# Shaping a minibinder against a Paracoccus S4 domain protein

The surface this binder covers spans a helix, several strands, neighbouring loops and part of a proline-rich, acidic tail. It belongs to the target, an RNA-binding S4 domain-containing protein from Paracoccus.

Target sequence: MVETIRLDRWLCHARVFKTRSLAADRIAAGGIRVNGVPCRKPGQELRPGDVVTAAVPGGVRSLRMRAPGARRGPPAEARLLYDDLDAPAGDGAPAAPWPDEDED

Starting binder, 89 residues: QRRLVFKLMVKINGDYNLYTVYQEGNIFYLYDDANGKSKNIILTEEELEKKMKEILASADKKSKIDYKSFKRNYRRFRRYLRRLRRRRQ

Co-folded model of the target and the binder:
């Protein structure tokens, strides 16, 4: 039931980064935190319940790991691997509080 | 209740710093998680804008991708603040 996975591999499975190499580069650069603490070890083991905070080109992702995943699958499969901790409240607040469009 | 407005992780002097901004009414809460320690700063809208300008000025421009993303998110944040000011008029 409780299986661990390398941080760099999980970030790829969860589609936080396109490739494992990109994930490892961001980890080594200090852009990833595990349970609030910066982690520079690509081989750091993650367990279900661990919280990963990642600097990505679109901003910051805060994810609670649910499962290691068998592979880097399609986006719907990847979303099953975590809880997104930054999900907006459904309380009638503006649905798109920040502009999310990219400019060339 | 506090509403998440903004998260930013930006490289300053070789290290990534995490900033999280929440809003409750007319008050903003800035979590400044530098050097692995969090601290919470309570700010008005004007103080928050000033603080974010300071952070932008400190951001490491050598990381082109990270800096470009930060500037884009900051510009979007400023548009959001302008919309808030218009509603209160």
């Amino acid at each position: 039931m409780v299986e661990t996975i390398r941080l760099d591999r999980w970030l790829c499975h969860a589609r936080v980064f396109k490739t494992r190499s990109l994930a490892a580069d961001r980890i080594a650069a200090g852009g990833i935190r595990v349970n609030g603490v910066p982690c520079r070890k690509p081989g750091q083991e993650l367990r279900p319940g661990d919280v990963v905070t990642a600097a990505v080109p679109g901003g910051v992702r805060s994810l609670r790991m649910r499962a290691p995943g068998a592979r880097r699958g399609p986006p719907a499969e990847a979303r099953l691997l975590y809880d997104d901790l930054d999900a907006p409240a459904g309380d009638g607040a503006p649905a798109a509080p920040w502009p999310d469009e990219d400019e060339d | 209740q506090r509403r998440l407005v903004f998260k930013l992780m930006v490289k300053i002097n070789g290290d990534y710093n995490l900033y999280t901004v929440y809003q409750e009414g007319n008050i903003f809460y800035l979590y400044d998680d530098a050097n692995g320690k969090s601290k919470n700063i309570i700010l008005t809208e004007e103080e928050l804008e000033k603080k974010m300008k300071e952070i932008l000025a400190s951001a490491d421009k050598k990381s082109k991708i990270d800096y470009k993303s930060f500037k884009r998110n900051y510009r979007r944040f400023r548009r959001y603040l302008r919309r808030l000011r218009r509603r209160r008029q």

All structures and outcomes here are computed, and none has been checked by experiment. Each trial changes the binder and is compared with the current lead, the best design so far.

## Trial 1

Problem: What does I65→Y, in the binder's second helix, do?

Solution: Predicted affinity rises, and the variant becomes the current lead. I65 only grazes the target's P57, whereas Y65 rests against both P57 and R26, probably because its broad ring can span them. Binder G14 and Y16 also gain hydrogen bonds to the target's R40 and R26, respectively.

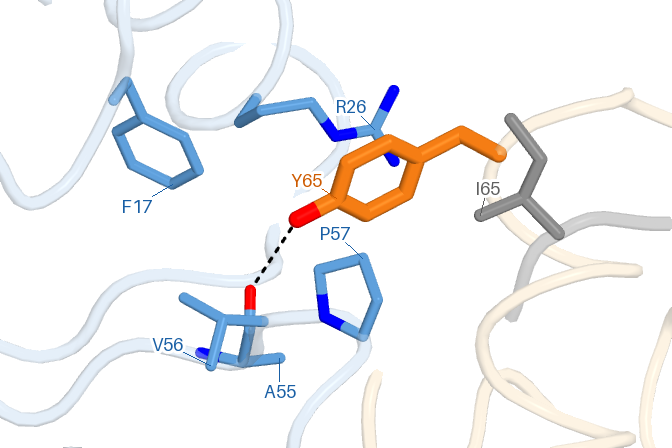
I65→Y near target R26 and P57, with the old side chain gray, the new one orange and target residues blue. These views use one predicted model apiece and draw its polar contacts as dashes; only those that persist from model to model count as bonds in the text.

## Trial 2

Problem: How do L4→A in strand 1, Y16→L in strand 2 and R79→E in helix 2 fare together?

Solution: They are predicted to be strongly deleterious and are dropped. The variant cannot be placed reliably on the target. In the lead, Y16 lies over the target's A29, G30, G31 and A55 and hydrogen-bonds to R26, while R79 meets target E101 and L4 brushes A95. Lost coverage or charge repulsion could matter, but no change is isolated.

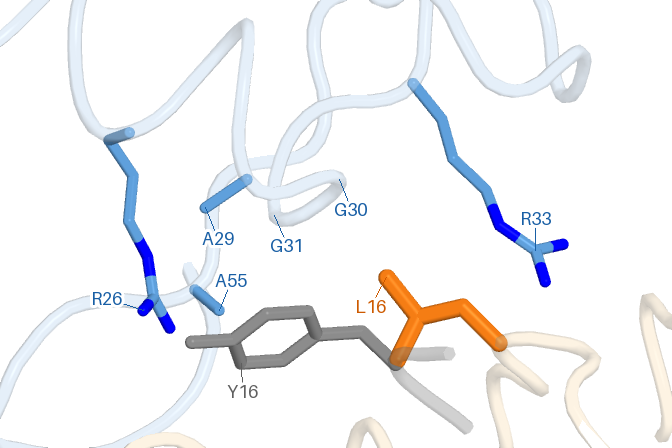
Y16→L beside target R26, A29, G30 and G31.

## Trial 3

Problem: What follows from D33→Y in strand 3?

Solution: Predicted affinity falls, so D33 stays. Tyrosine keeps the backbone hydrogen bond to the target's R33 and reaches W98, but gives up the salt bridge. The binder shifts, parting its F6 from target W98 and its L18 from target V60. The ring seems a poor trade for the charge.

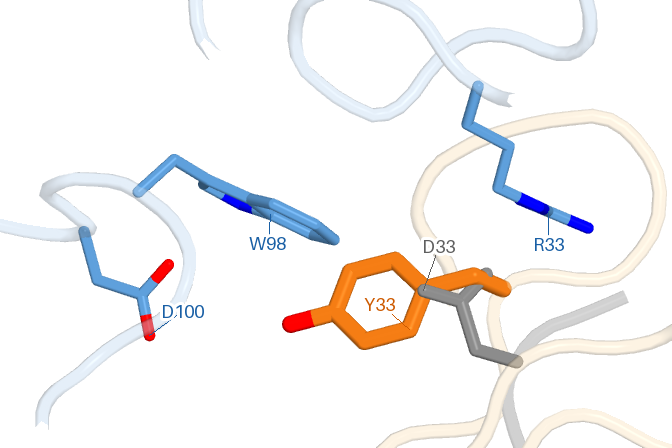
D33→Y with target R33, W98 and D100.

## Trial 4

Problem: How does R79→M, in helix 2, compare?

Solution: The change is predicted to be neutral and is not kept. R79 leans on the target's E101, while methionine finds no lasting partner. Binder K68 gains a salt bridge to target D104, so the arginine's contact appears dispensable or easily offset.

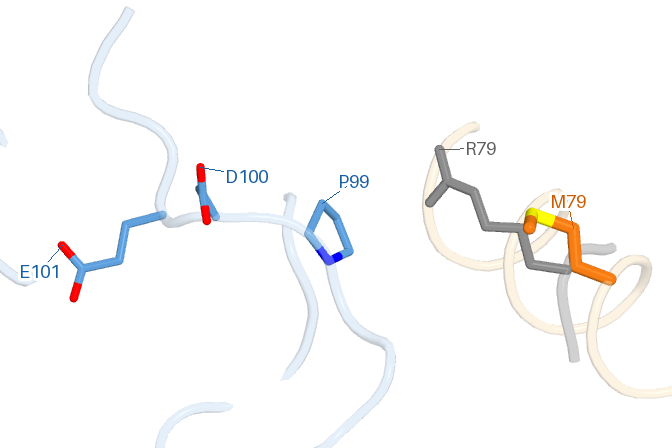
R79→M near target P99, D100 and E101.

## Trial 5

Problem: What happens with L8→G in strand 1 and G36→S in a loop?

Solution: The pair is predicted to be deleterious, leaving the current lead in place. Both positions start with only faint contacts, and just the one between position 8 and target V60 survives. The binder shifts and its F6 leaves target W98, though its S69 and Y80 find target G59 and P99. Glycine may loosen the strand, but either change could be responsible.

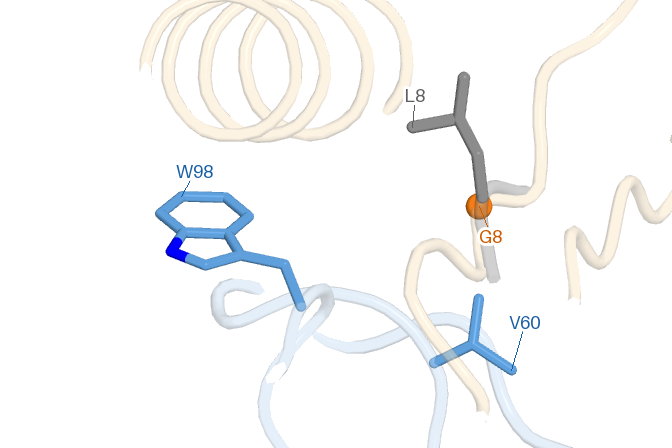
L8→G beside target V60 and W98.

## Trial 6

Problem: What comes of I27→T in strand 3 with S38→V in strand 4?

Solution: Predicted affinity rises, and both are carried forward. Neither position holds a steady contact with the target before or after, so contacts do not explain the gain. Threonine and valine both suit strands and might steady the binder's sheet.

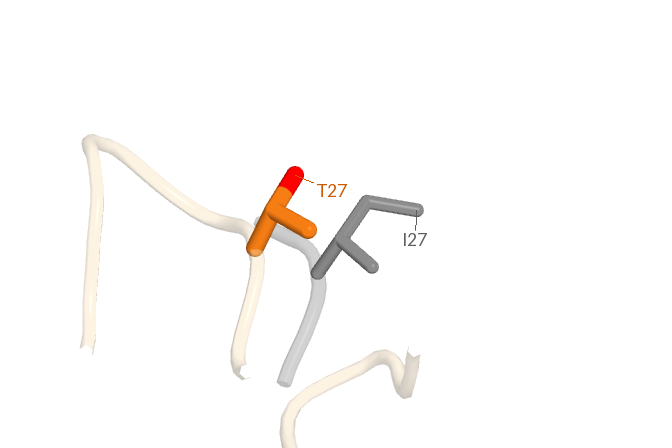
I27→T, with no target residue close enough to be drawn.

## Trial 7

Problem: How does the binder take F6→Y in strand 1, L18→G in strand 2 and N35→K in a loop?

Solution: Predicted affinity falls sharply, and all are discarded. No dependable binding arrangement emerges. In the lead, F6 sits against target W98, L18 covers V60, and N35 skims R33 and P38. Glycine removes a hydrophobic side chain and lysine brings positive charge near an arginine, but their effects cannot be separated from the tyrosine's.

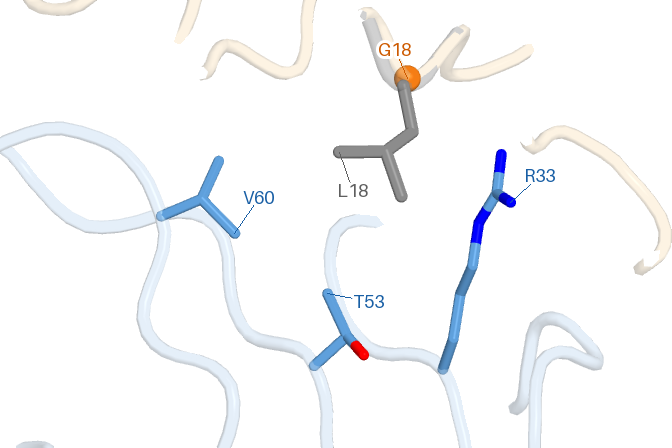
L18→G, laid onto the earlier design's pose, with target R33, T53 and V60.

## Trial 8

Problem: What is the effect of K7→Q in strand 1 with R72→M and R75→H in helix 2?

Solution: The set is predicted to be deleterious and is left behind. Q7 still meets target V60 but loses lysine's hydrogen bond to S62 and salt bridge to D86. H75 loses arginine's salt bridge to target D102. M72 settles against target P57 and G58, apparently too little to offset the lost charge pairs.

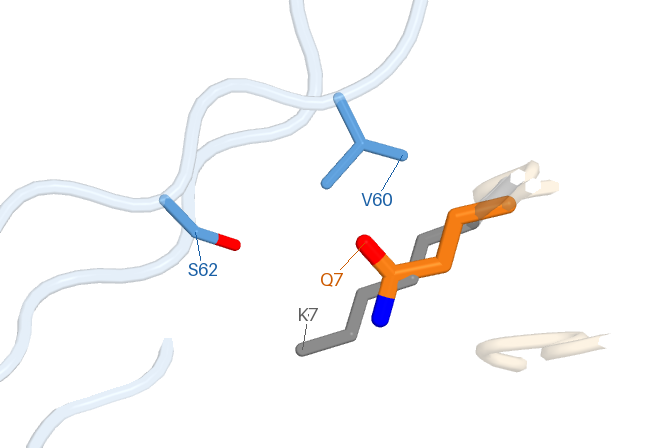
K7→Q with target V60 and S62, the old binder laid onto the new pose.

## Trial 9

Problem: What does L8→Q, in strand 1, bring?

Solution: It is predicted to be beneficial and joins the current lead. Glutamine only brushes target G59 and V60, much as leucine brushes V60. However, binder R72 and N73 gain hydrogen bonds to the target backbone at P57 and G58. The benefit may therefore be indirect, through the seating of helix 2.

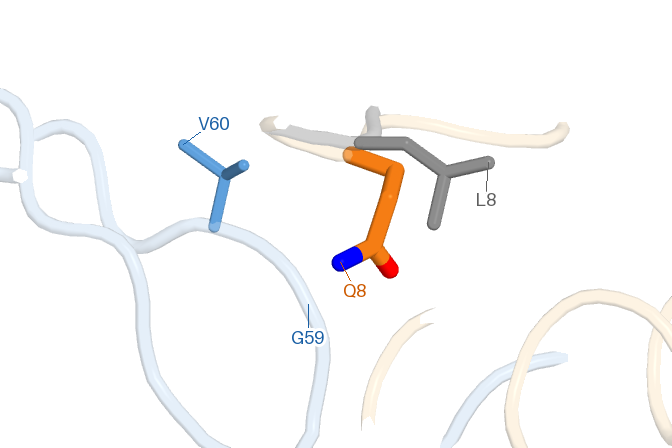
L8→Q beside target G59 and V60.

## Trial 10

Problem: How does S63→N, in a binder loop, turn out?

Solution: Predicted affinity falls, and serine remains. S63 has no stable target contact, and asparagine merely grazes the target's R26. That small difference does not explain the loss.

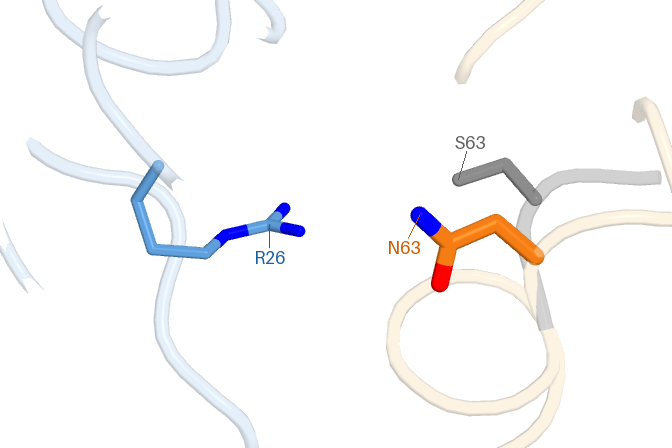
S63→N near target R26.

## Trial 11

Problem: What results from Y16→M in strand 2 with E45→S and M52→L in helix 1?

Solution: The combination is predicted to be beneficial and becomes the current lead. M16 still covers target G30 and G31 and keeps the backbone hydrogen bond to R33, though the bond to R26 goes. Binder K7 also sits less closely against target D86. Positions 45 and 52 make no steady target contact. Tyrosine is evidently not essential at 16, but no single change can take the credit.

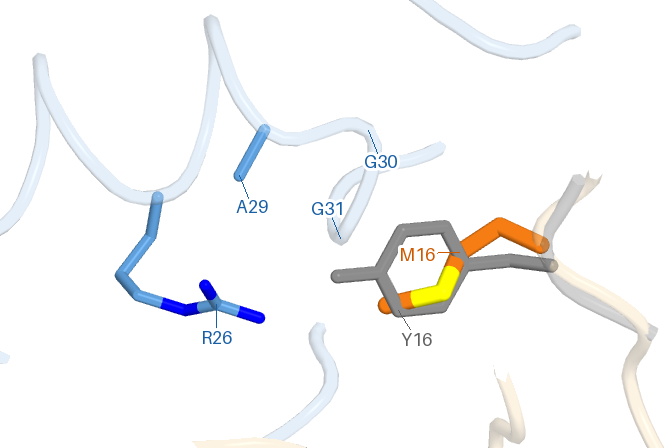
Y16→M with target R26, A29, G30 and G31.

## Trial 12

Problem: What does Y65→E do in helix 2?

Solution: Predicted affinity falls, so Y65 is retained. The ring lies against target R26, V56 and P57, whereas glutamate hardly reaches R26 and P57. Binder S69 loses contacts with target V56 and P57, and binder M9 with T53. As with isoleucine, a smaller side chain seems to cover this patch poorly, even with a charge opposite to the arginine's.

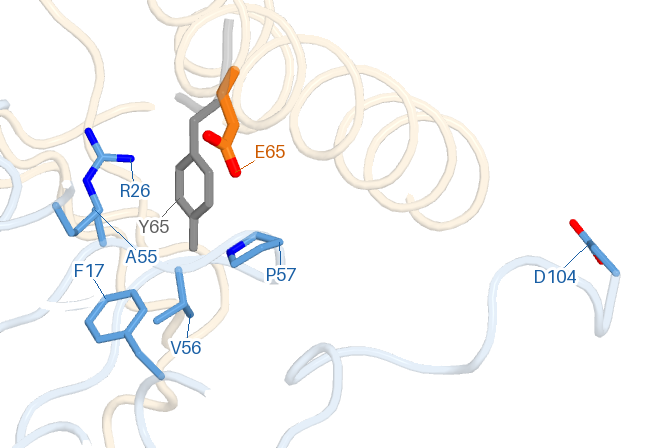
Y65→E facing target R26, V56 and P57.

## Trial 13

Problem: How does V5→N, in strand 1, fare?

Solution: The change is predicted to be strongly deleterious and is rejected. Asparagine presses against target W98, which valine only skims. Yet binder M9 leaves target T53, and binder S69 and N73 lose hydrogen bonds to target V56 and P57. Asparagine suits strands less well than valine and may disturb the wider fit.

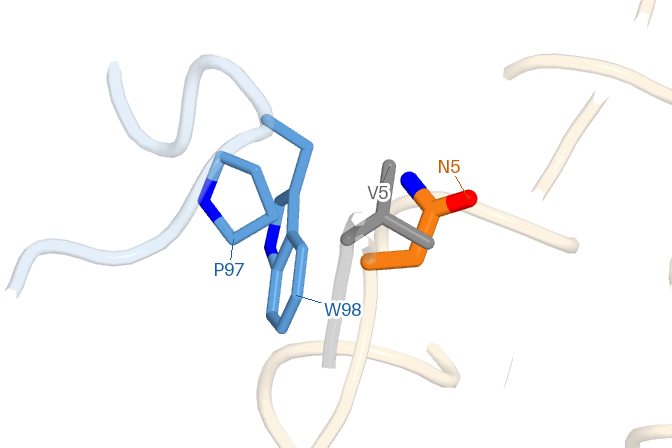
V5→N beside target P97 and W98.

## Trial 14

Problem: What happens with D33→N in strand 3?

Solution: Predicted affinity drops steeply, and the current lead stands. The backbone bond to the target's R33 survives, but the salt bridge becomes an ordinary hydrogen bond. Binder M9 and R72 lose contacts with target T53 and P57. Since the similarly shaped asparagine loses out, as tyrosine does, the negative charge probably matters.

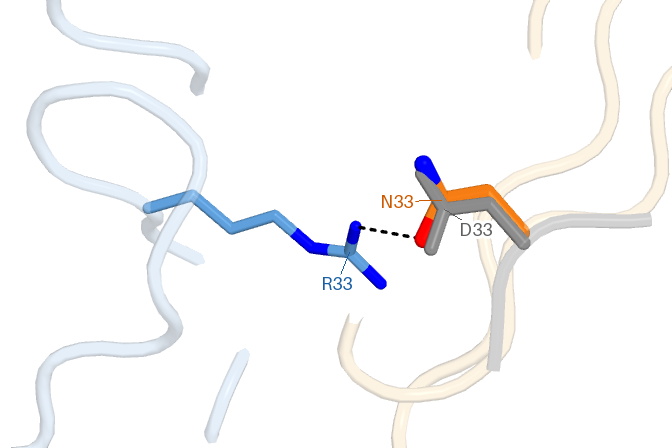
D33→N opposite the target's R33.

## Trial 15

Problem: What is the effect of N73→T in helix 2?

Solution: It is predicted to be deleterious, so N73 stays. Asparagine hydrogen-bonds to the target backbone at P57 and G58, while threonine instead meets W98. Binder R3 and K7 gain contacts, but the shorter side chain seems unable to hold the target's loop.

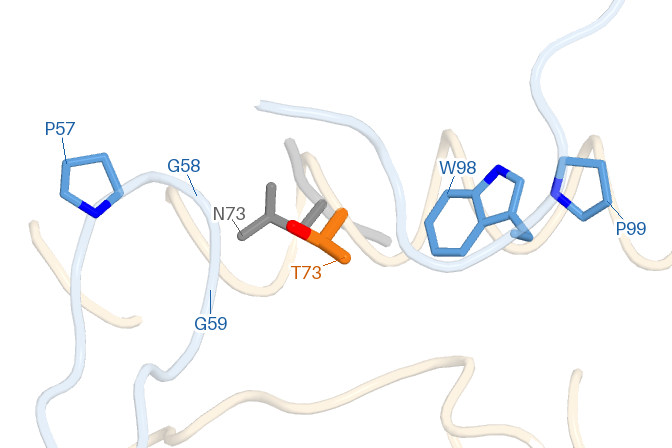
N73→T among target P57, G58 and W98.

## Trial 16

Problem: What follows from M9→V in strand 1?

Solution: Predicted affinity falls a long way, and methionine is kept. M9 nestles among the target's G31, R33, T53, A55 and V60, whereas the valine variant has no trustworthy placement. A short, branched side chain probably cannot fill the space that flexible methionine reaches.

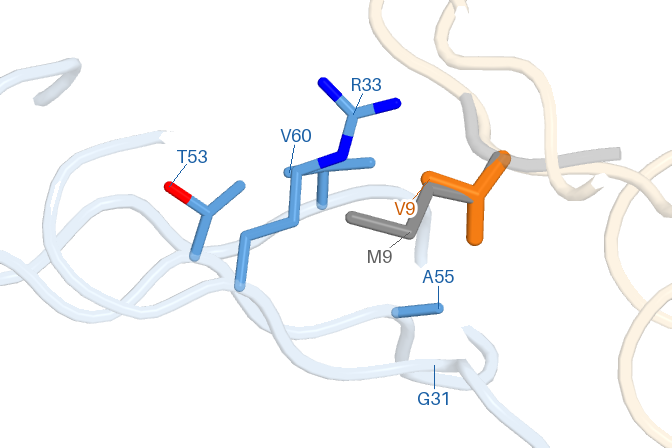
M9→V, laid onto the earlier design's pose, with target G31, R33, T53, A55 and V60.

## Trial 17

Problem: How does Q8→V, in strand 1, compare?

Solution: The change is predicted to be deleterious, and Q8 remains. Both residues lightly touch target G59 and V60, but with valine, binder M9 loses target T53 and binder M16 loses G31. Glutamine's advantage over valine and leucine again looks indirect.

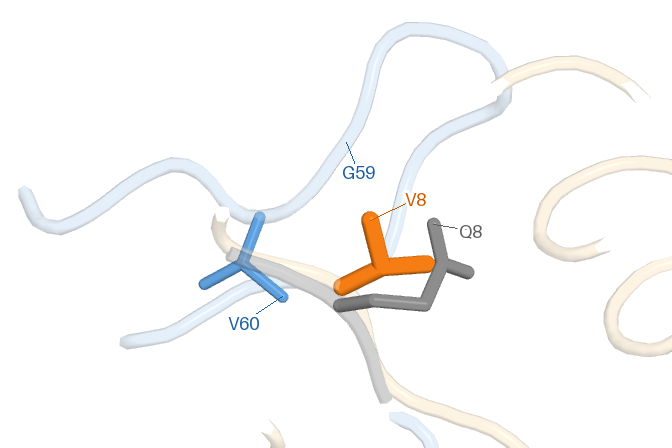
Q8→V beside target G59 and V60.

## Trial 18

Problem: What do L18→V in strand 2 and S69→A in helix 2 do together?

Solution: Predicted affinity falls heavily, and neither is adopted. L18 rests on target R33 and V60, while valine only grazes R33. Alanine still meets target P57 but lacks serine's hydroxyl, which bonds to the V56 and P57 backbone. Binder M9 also loses target R33, T53 and V60. Either shortening could contribute.

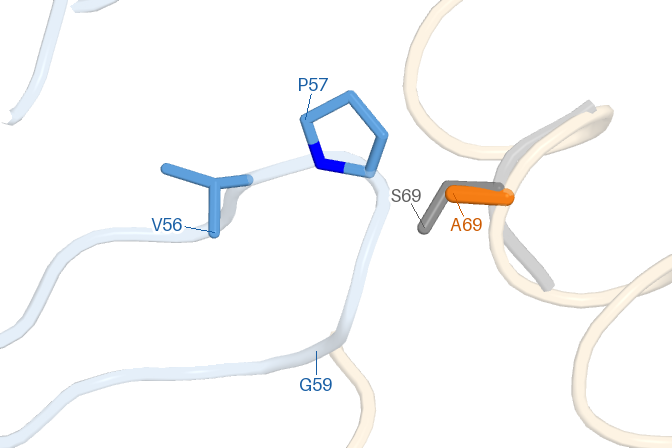
S69→A next to target V56, P57 and G59.

## Trial 19

Problem: What does K7→R, in strand 1, do?

Solution: Predicted affinity falls, so lysine stays. Arginine keeps the contact with target V60, the hydrogen bond to S62 and the salt bridge to D86. The contacts offer no explanation, though its bulkier tip may fit less well.

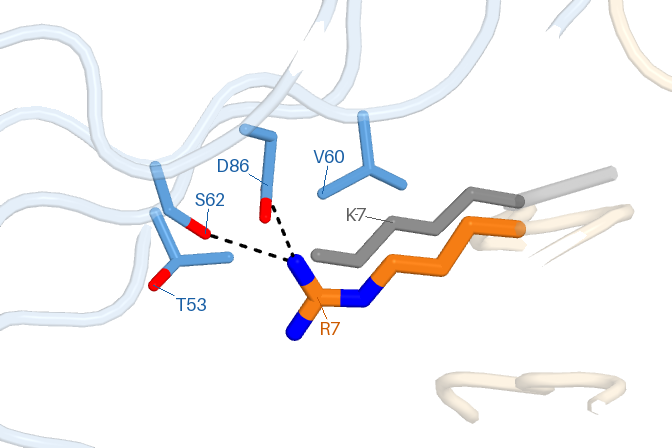
K7→R with target V60, S62 and D86.

## What this target wants

The best design comes from trial 11 and carries L8→Q, Y16→M, I27→T, S38→V, E45→S, M52→L and I65→Y. Its predicted affinity is far above that of the start, and its interface is modelled with confidence.

Final binder: QRRLVFKQMVKINGDMNLYTVYQEGNTFYLYDDANGKVKNIILTSEELEKKLKEILASADKKSKYDYKSFKRNYRRFRRYLRRLRRRRQ

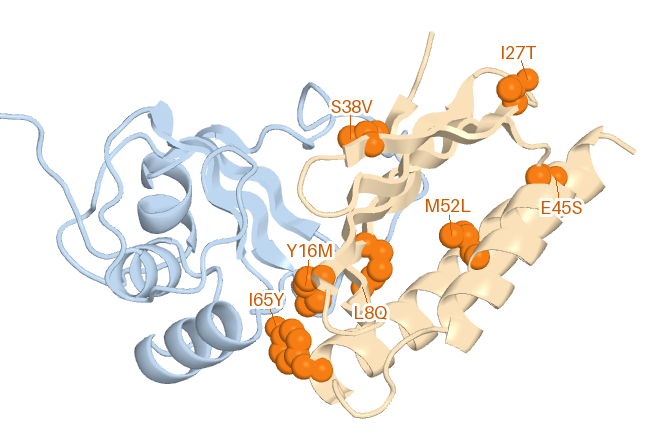
The final complex, with the target pale blue, the binder pale orange and side chains that differ from the start as orange spheres.

The predictions favor a hydrophobic centre on the binder's strands, with long, flexible M9 reaching the target's T53, A55 and V60. Beside it, M16 covers target G30 and G31 and L18 covers R33 and V60, though these two positions are tested only in combinations.

Around that centre, they favor matched charges: binder D33 against the target's R33, and lysine at binder position 7 against target S62 and D86. Binder D66 pairs with target R26 but is never varied.

On helix 2, they favor a broad ring at 65 over the target's R26 and P57, with S69, R72 and N73 donating hydrogen bonds to the target backbone from V56 to G58. Valine at binder position 5 and glutamine at 8 seem to support the fit indirectly.

The predictions disfavor shortening M9, neutralizing D33 and replacing Y65 with a smaller side chain. New contacts with the target's W98 also bring no predicted gain when those nearer the centre are lost.